# Reading an arginine-rich surface, one substitution at a time

An arginine closes the target's chain, and it is the most distinctive feature of this site: a long, positively charged side chain that an antibody can meet with acidic groups, aromatic rings or both. The target is a nonstructural protein from an unclassified member of the Microviridae, and the binder is an antibody Fv, one heavy-chain and one light-chain variable domain.

Target sequence: MKHAVFSVRDTCVGSFLLPMFFQNGAAAVRALGDAVNRPDKDNNFHQHPEHYQLYRVGDFDDETGMLESQVPEFLVDCQSLVR

Starting binder: VH: QVQLQESGPGLVKPSETLSLTCTVSGGSISSGDYVWGWIRQPPGKGLEWIGSIFNGRRTNYNPSLKSRVTISVDTSKNQFSLKMNSMTAADTAVYYCARDPDEDEVEYYFYADLLFLYWGQGTLVTVSS VL: QSALTQPPSVSGAPGQRVAISCTGSSANIGKDNYVHWYQQLPRTAPKLLIYGNDKRLSGVPDRFSGSQSGTSASLVITGLQPEDEADYFCQSFIINKRLAVFGTGTKVTVL

Predicted complex (target, then binder):
Amino acid sequence: MKHAVFSVRDTCVGSFLLPMFFQNGAAAVRALGDAVNRPDKDNNFHQHPEHYQLYRVGDFDDETGMLESQVPEFLVDCQSLVR
Amino acid sequence: QVQLQESGPGLVKPSETLSLTCTVSGGSISSGDYVWGWIRQPPGKGLEWIGSIFNGRRTNYNPSLKSRVTISVDTSKNQFSLKMNSMTAADTAVYYCARDPDEDEVEYYFYADLLFLYWGQGTLVTVSS
Amino acid sequence: QSALTQPPSVSGAPGQRVAISCTGSSANIGKDNYVHWYQQLPRTAPKLLIYGNDKRLSGVPDRFSGSQSGTSASLVITGLQPEDEADYFCQSFIINKRLAVFGTGTKVTVL
Repeated sequence: MKHAVFSVRDTCVGSFLLPMFFQNGAAAVRALGDAVNRPDKDNNFHQHPEHYQLYRVGDFDDETGMLESQVPEFLVDCQSLVR
Repeated sequence: QVQLQESGPGLVKPSETLSLTCTVSGGSISSGDYVWGWIRQPPGKGLEWIGSIFNGRRTNYNPSLKSRVTISVDTSKNQFSLKMNSMTAADTAVYYCARDPDEDEVEYYFYADLLFLYWGQGTLVTVSS
Repeated sequence: QSALTQPPSVSGAPGQRVAISCTGSSANIGKDNYVHWYQQLPRTAPKLLIYGNDKRLSGVPDRFSGSQSGTSASLVITGLQPEDEADYFCQSFIINKRLAVFGTGTKVTVL
């Protein structure tokens, strides 16, 4: 089975955060949306949603153990997930 | 329960601007985080999404219509509106306004999705000289 | 491609099973989106039935079920009833284009 791999790009630094695994892009967006809307001074997704973008970056095959990369595909910016 | 009702002219001349209003009752357009949308259906044909507005500020439009469509909110009248420029016969359709589900009406919240639970009854707009 | 492909019509006798396909591409059905289903009775507005591929809205009979696999989705009606005669539309949302796309629609006829 292949698991989708996602990463958040920090546009102020120009780098990607550590990757995360979700079943699909909709699941990834749900998790990120929950994070964006959690009020906490130490939560950069909440404090600066305009700095973060979600990308799909690959797949992981749990039968072969192989990571398969792709050109990062933009899904959504965190500012658009603010409630 | 929230109810939606379209209003506007049933007849529009070619090249003129369509202006439709959706009146919201049984709820306030400003009281929650809802997506408000416009969808149309040519007679005997399928549904086409026109556009939507979230919290009176984030608009998204169907790219095929984007150049001539504007969606706006008037919170004081509890209404949202559709303006569509340069109407042609191909724009003859039933026009629906709609709203997405509340978070307690679905098993989980979708931040970047679009689905419509509440619909107006629809209004036929005919484009003819 | 701006629409999801559905068969124009399907039919069945009362009590039978019918299935409606909704075929897209990797851009509009697949890893990044859900499929929703609407019922439209004659001369009425569409009504949401199934959301998130397979979740029934409250009040929708359990004879309606949805599924998604690859670039396709399916709505199944078991125990077909006369009141199920309607048009059915699938719909997806393309996240990175912020674009809602409806299927071409399927007329279900109860024989």

That last residue is Arg83. In the starting model, heavy-chain Asp33 pairs with its charge, while heavy-chain Phe54 and Tyr111 lie against it. The light chain works elsewhere: Asp32 reaches Gly25 and Arg56, and Ile95 and Asn96 meet the strand around Phe74 and Leu75. Binder residues are numbered straight along each chain, not by an antibody scheme.

All structures and binding outcomes here are computed predictions; nothing has been measured. Each round tests its substitutions on the running best, which changes only when a variant is predicted to bind better.

## Heavy-chain A112G

True or false: compared with the starting design, trimming Ala112 to glycine in the third heavy-chain loop (CDR-H3) changes binding to the target very little?

False; binding is predicted to improve, so Gly112 is carried forward. Ala112 rests on the target's Val29, whereas Gly112 only grazes Ala26 and Val29. The gains lie nearby: heavy-chain Tyr109 hydrogen-bonds to Gln23 and covers Ala27, and the side chain of heavy-chain Arg57 hydrogen-bonds to the backbone of Arg83. Perhaps the smaller residue lets the loop settle better.

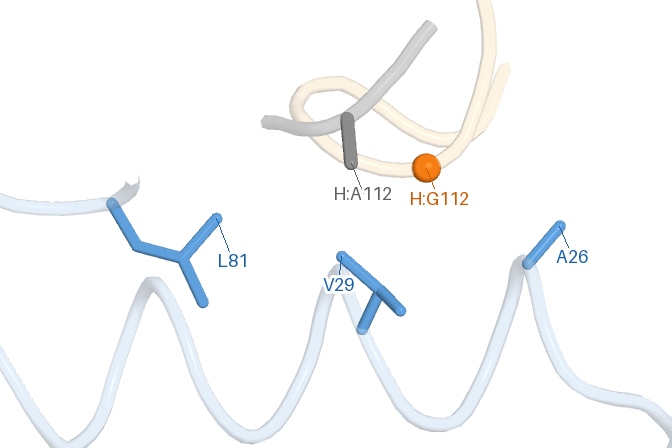
Heavy-chain A112G beside target residues Ala26, Val29 and Leu81, with the old side chain in gray, the new one in orange and the target's residues in blue. Here and below, any dashes link polar atoms that lie close in one sampled model; the text follows the consensus of the predictions, so the two can differ.

## Heavy-chain D33L with Y108R

What is the expected affinity change when Asp33 in CDR-H1 becomes leucine and Tyr108 in CDR-H3 becomes arginine?

A large decrease, so the running best stays put. Before the change, Asp33 forms a salt bridge with Arg83, and Tyr108 lightly touches Arg30. The variant has no reliable modelled placement, so its new contacts can't be read. One plausible reason is charge: the pair removes a negative group near one target arginine and adds a positive one near another. The round can't say which substitution matters more.

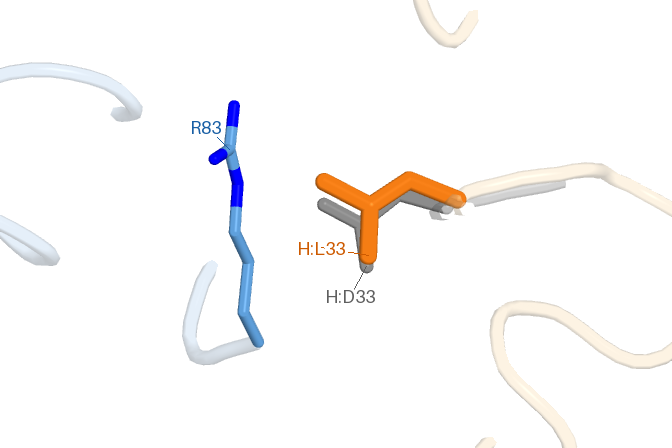
Heavy-chain D33L, laid onto the earlier design's pose, beside target residue Arg83.

## Light-chain K31T

How would you rate replacing Lys31, in the first light-chain loop (CDR-L1), with threonine: helps, hurts, or neutral?

Hurts, and badly, according to the prediction; Lys31 stays. The lysine lies along Arg56 despite their matching charges, and it forms a salt bridge with the target's Asp59. The model can't place the threonine variant with confidence. A likely factor is that threonine has no charge to pair with a charged neighbor.

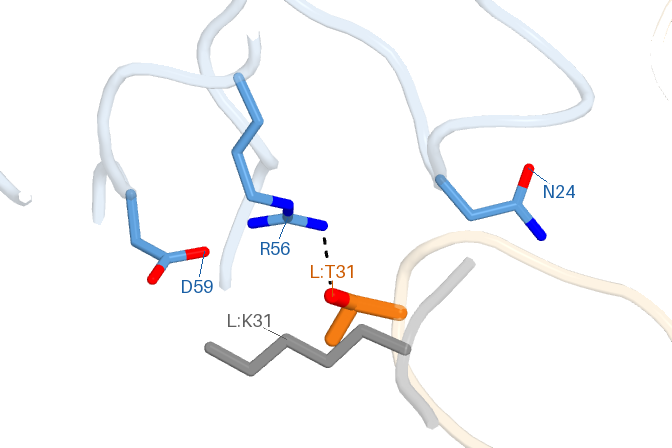
Light-chain K31T beside target residues Asn24, Arg56 and Asp59.

## Light-chain R98Q

True or false: swapping Arg98 in CDR-L3 for glutamine, a neutral side chain, barely alters binding relative to the running best?

False; binding is predicted to deteriorate, and Arg98 is kept. This is puzzling, because Arg98 only brushes Val29 and Val76, and Gln98 makes no steady contact at all. The other differences are on the heavy chain: the Arg57 bond to Arg83 and the Tyr109 bond to Gln23 disappear, while the backbone of Tyr108 gains a hydrogen bond to Arg30. The contacts don't show why a change at position 98 would cause this.

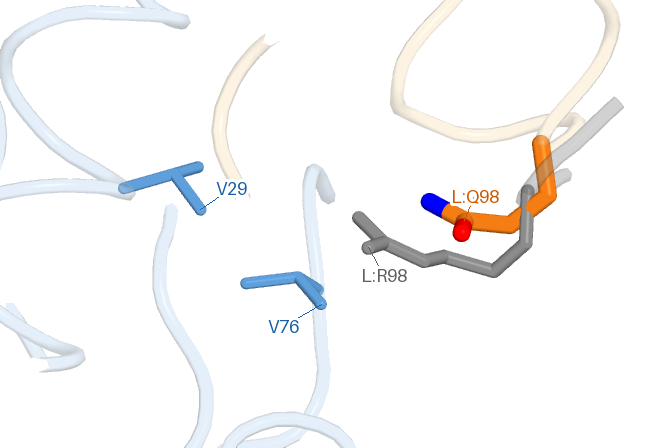
Light-chain R98Q beside target residues Val29 and Val76.

## Heavy-chain F110L

What affinity change would you expect when Phe110 in CDR-H3 becomes leucine, greasy still but no longer aromatic?

A large decrease, by the model's estimate, so Phe110 remains. Its ring lies against Arg30. With leucine, the complex has no dependable modelled pose, so there is no new contact to compare. The ring is lost, but the contacts alone can't establish that this is the cause.

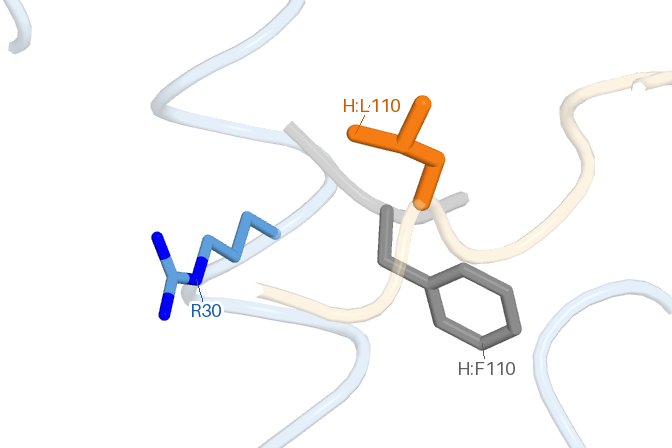
Heavy-chain F110L beside target residue Arg30.

## Light-chain N96E

Does replacing Asn96 in CDR-L3 with glutamate help, hurt, or leave things neutral?

It hurts, with a large predicted loss, and the running best is unchanged. Asn96 covers Phe74 and Leu75, its side chain hydrogen-bonds to the backbone of Phe74, and its own backbone bonds to that of Leu75. No trustworthy pose emerges for Glu96. Charge offers a reasonable explanation, since glutamate brings a negative group close to the target's own Glu73.

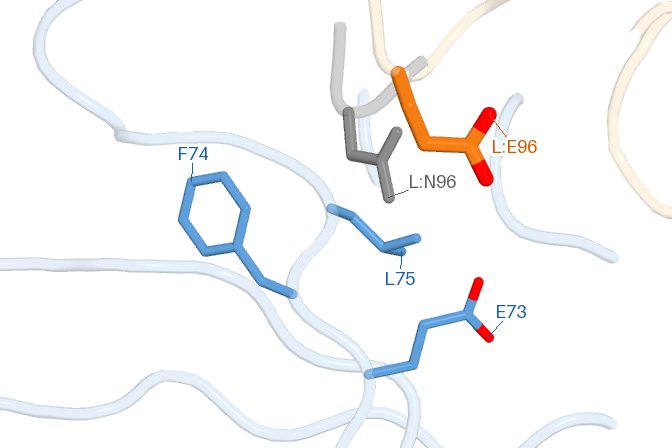
Light-chain N96E beside target residues Glu73, Phe74 and Leu75.

## Heavy-chain R58L

True or false: turning Arg58 in CDR-H2 into leucine, which removes a positive charge, makes very little difference to binding?

True, as far as the prediction goes; with no gain to keep, Arg58 stays. The arginine rests on Ser80, and Leu58 just skims Ser80 and Val82. Meanwhile light-chain Asp32 gains a backbone-to-backbone hydrogen bond with Ala26 and packs against Arg56. Those gains may offset the weaker contact at position 58.

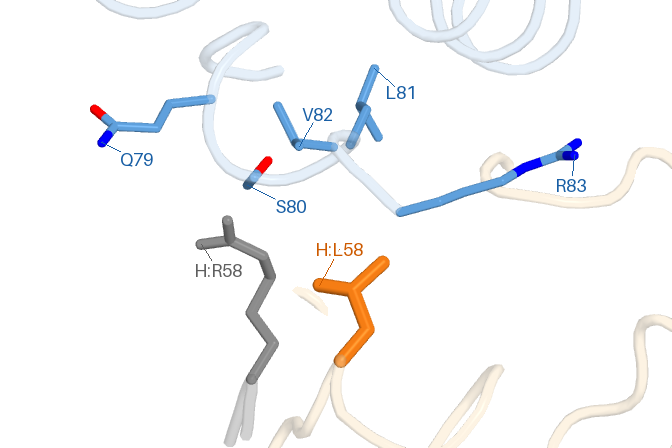
Heavy-chain R58L beside target residues Gln79, Ser80, Leu81, Val82 and Arg83.

## Heavy-chain G112A with L115K

What is the expected affinity change if Gly112 goes back to alanine while Leu115, also in CDR-H3, becomes lysine?

A decrease, so neither substitution is adopted. Ala112 does sit more fully on Ala26 and Val29, yet that doesn't rescue the predicted affinity. Position 115 has no steady target contact before or after. Around them, heavy-chain Glu103 moves its salt bridge from Arg30 to Arg83, and both Phe54 and Arg57 let go of Arg83. The added methyl group may disturb the loop, in keeping with the first round, but L115K could contribute too.

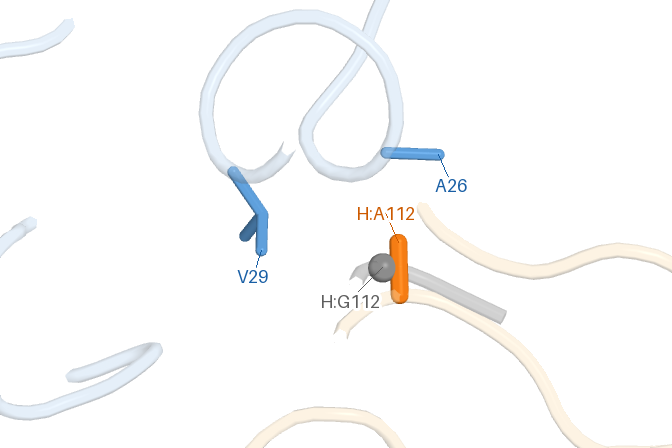
Heavy-chain G112A beside target residues Ala26 and Val29.

## Light-chain D32E

How do you rate lengthening Asp32 in CDR-L1 to glutamate, which keeps the negative charge: helps, hurts, or neutral?

Hurts, and severely in the model; Asp32 is retained. Its side chain hydrogen-bonds to the backbone of Gly25 and forms a salt bridge with Arg56, while tolerating Glu73 close by. Glu32 yields no confident placement. As the charge is the same, the extra length is the likeliest problem.

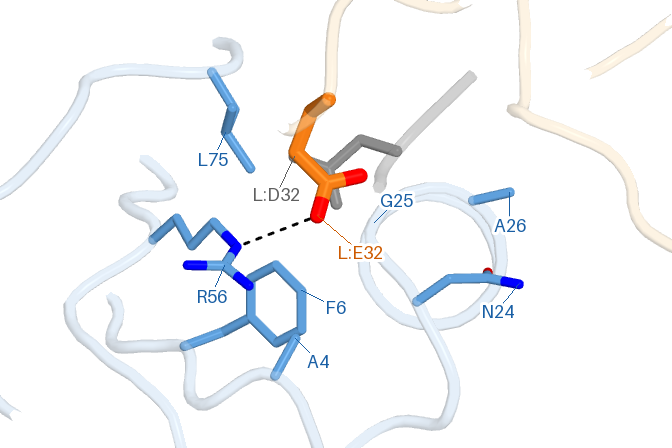
Light-chain D32E beside target residues Ala4, Phe6, Asn24, Gly25, Ala26, Arg56 and Leu75.

## Heavy-chain E103Y

True or false: exchanging Glu103 in CDR-H3 for tyrosine, an aromatic residue, has almost no effect compared with the running best?

False; binding is predicted to deteriorate sharply, and Glu103 stays. It forms a salt bridge with Arg30. Tyrosine could in principle lie against an arginine, but it brings no negative charge, which probably matters here. The variant's own pose is too uncertain to show more.

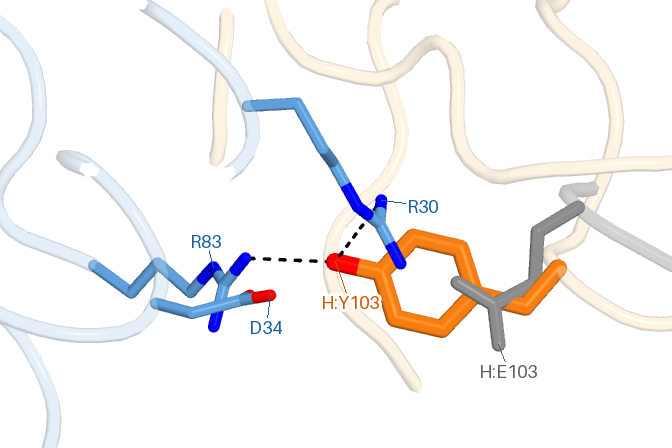
Heavy-chain E103Y beside target residues Arg30, Asp34 and Arg83.

## Heavy-chain F110S

What affinity change is expected when Phe110 is cut down to serine, small and polar?

An increase, by prediction, so Ser110 joins the running best. Phe110 covers Arg30, while Ser110 scarcely reaches it. In exchange, heavy-chain Glu103 now packs against Arg30 as well as pairing with its charge; light-chain Ile95 leaves Ala26. A small residue at 110 may simply clear room for Glu103. That would also suit the failure of leucine here, which is still bulky.

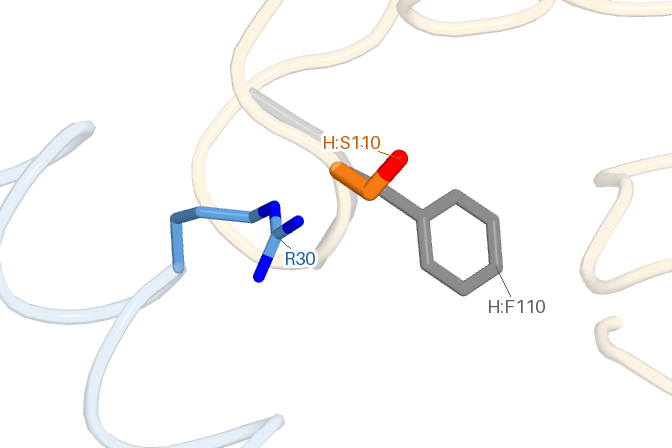
Heavy-chain F110S beside target residue Arg30.

## Light-chain K31E with Y34H

Reversing the charge at Lys31 and replacing Tyr34 with histidine, both in CDR-L1: helps, hurts, or neutral?

Neutral, the model suggests, and the running best carries on unaltered. Lys31 pairs with Asp59 but sits near the like-charged Arg56. Glu31 turns this around, pairing with Arg56 and sitting near Asp59, so one favorable pairing may replace the other. His34 keeps Tyr34's hydrogen bond to Asn24 but loses its packing on Asn24 and Ala26. On the heavy chain, Asp33 releases Arg83 and Tyr111 covers it instead. The two substitutions could be masking each other.

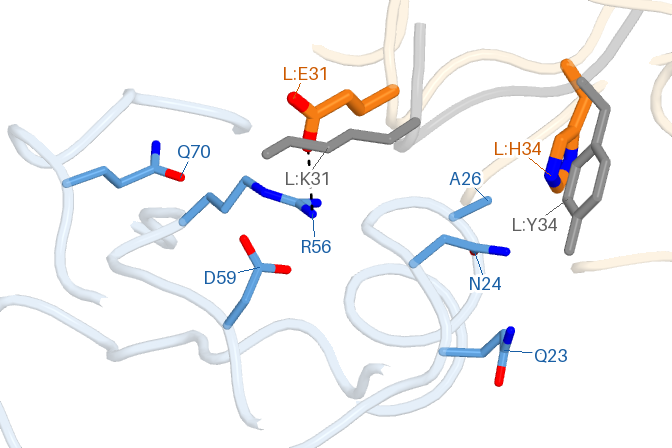
Light-chain K31E and Y34H beside target residues Gln23, Asn24, Ala26, Arg56, Asp59 and Gln70.

## Heavy-chain E103S with S110N

True or false: binding hardly shifts when Glu103 becomes serine and Ser110 becomes asparagine?

False; a steep deterioration is predicted, and both residues stay as they were. Glu103 packs on Arg30 and forms a salt bridge with it, whereas Ser110 makes only slight contact. The variant can't be placed reliably. Losing the negative charge opposite Arg30 is a sensible suspect, in line with E103Y, though S110N isn't tested separately.

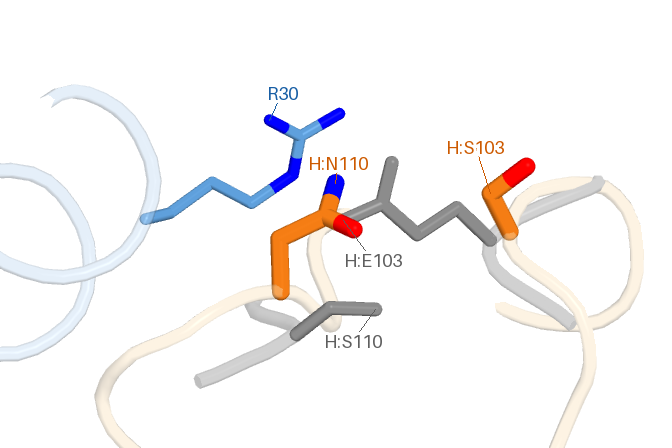
Heavy-chain E103S and S110N, laid onto the earlier design's pose, beside target residue Arg30.

## Light-chain N96S with R98Q

What is the expected affinity change when Asn96 becomes serine and Arg98 becomes glutamine, both in CDR-L3?

An increase, and both substitutions enter the running best. Asn96 packs on Phe74 and Leu75; Ser96 gives that up but has a backbone-to-backbone hydrogen bond with Leu75. Arg98 lies on Val76, while Gln98 only grazes Ser80 and Leu81. Between them, Ile95 shifts from Leu75 to Val29 and Val76, and heavy-chain Tyr111 now covers Arg83. Smaller side chains may let the loop seat Ile95 better. R98Q alone is predicted to hurt an earlier design, so the benefit may come from N96S, the combination or the altered background.

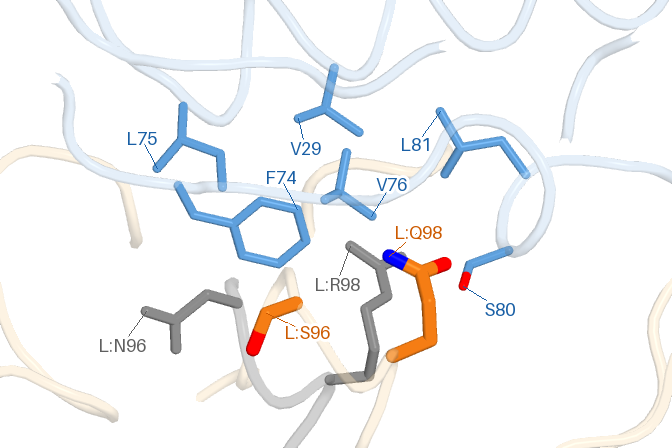
Light-chain N96S and R98Q beside target residues Val29, Phe74, Leu75, Val76, Ser80 and Leu81.

## Heavy-chain S110W

Ser110 becomes tryptophan, the largest side chain available: helps, hurts, or neutral?

Hurts, with a large predicted drop, so Ser110 stays. Trp110 does find a partner, lying against Arg83. But Glu103 no longer packs on Arg30, and Tyr109 leaves Ala26 and Ala27. Tryptophan's bulk probably displaces these neighbors, at a cost its own contact doesn't repay.

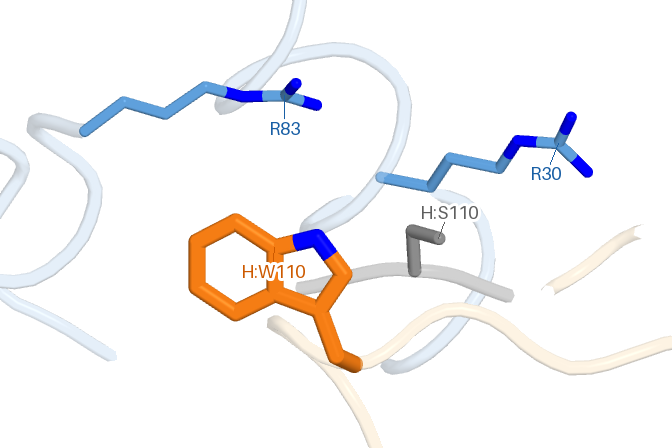
Heavy-chain S110W beside target residues Arg30 and Arg83.

## Light-chain K31D

True or false: giving position 31 a short, negative aspartate leaves binding much as it is in the running best?

True, by the model's reckoning, and Lys31 is retained. Lys31 lies along Arg56 despite the like charges; Asp31 has the opposite charge but barely touches Arg56 and Asn24. Better charge matching may make up for lighter contact. Glu103 also loses its packing on Arg30, with no overall penalty predicted.

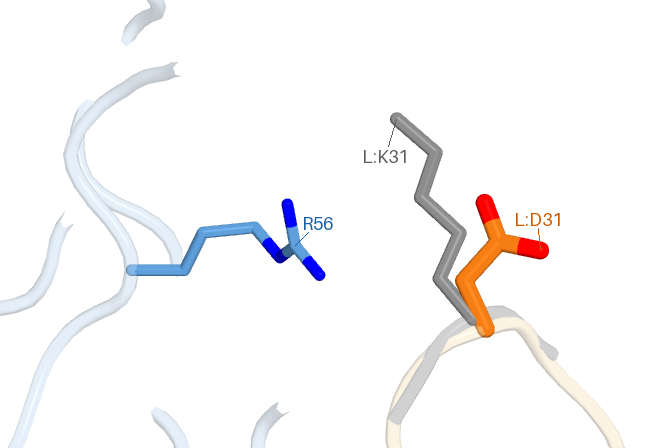
Light-chain K31D beside target residue Arg56.

## The best design

The overall best is the design carrying heavy-chain A112G and F110S with light-chain N96S and R98Q. It is predicted to bind far better than the starting design, although its modelled interface earns only moderate confidence.

Final binder: VH: QVQLQESGPGLVKPSETLSLTCTVSGGSISSGDYVWGWIRQPPGKGLEWIGSIFNGRRTNYNPSLKSRVTISVDTSKNQFSLKMNSMTAADTAVYYCARDPDEDEVEYYSYGDLLFLYWGQGTLVTVSS VL: QSALTQPPSVSGAPGQRVAISCTGSSANIGKDNYVHWYQQLPRTAPKLLIYGNDKRLSGVPDRFSGSQSGTSASLVITGLQPEDEADYFCQSFIISKQLAVFGTGTKVTVL

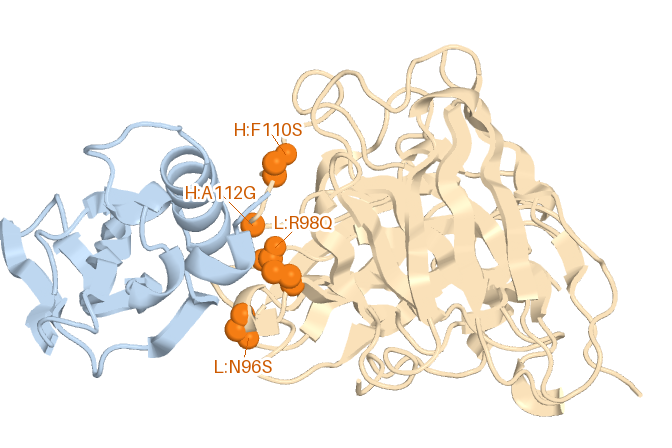
The whole final complex, with the target in pale blue, the binder in pale orange and the side chains that differ from the start shown as orange spheres.

## What this target wants from a binder

The predictions favor a negative charge opposite Arg30. Heavy-chain Glu103 supplies it, and both variants lacking it fare far worse, one of them with a second substitution. Beside it, position 110 favors small serine over phenylalanine, leucine or tryptophan. Glycine suits position 112; alanine looks worse there, though its return is tested only alongside L115K.

On the light chain, Asp32 looks both charge- and length-sensitive: it serves Gly25 and Arg56, and even glutamate is predicted to fail. Position 31 accepts lysine or aspartate, and glutamate when paired with Y34H, but not uncharged threonine. Near Phe74 and Leu75, position 96 should avoid glutamate; serine does well together with R98Q. Glutamine at 98 depends on its context.

Tyr109 and Tyr111 on the heavy chain and Ile95 on the light chain cover much of the remaining surface, including Ala26, Ala27, Val29, Val76 and Arg83. They are never substituted, so their importance is inferred from contacts alone. Heavy-chain Arg58 appears more replaceable, since leucine is predicted to do about as well.

The broad lesson is to match the target's arginines with well-placed acids and aromatic rings, keep the residues between them small, and avoid adding bulk just to gain one more contact.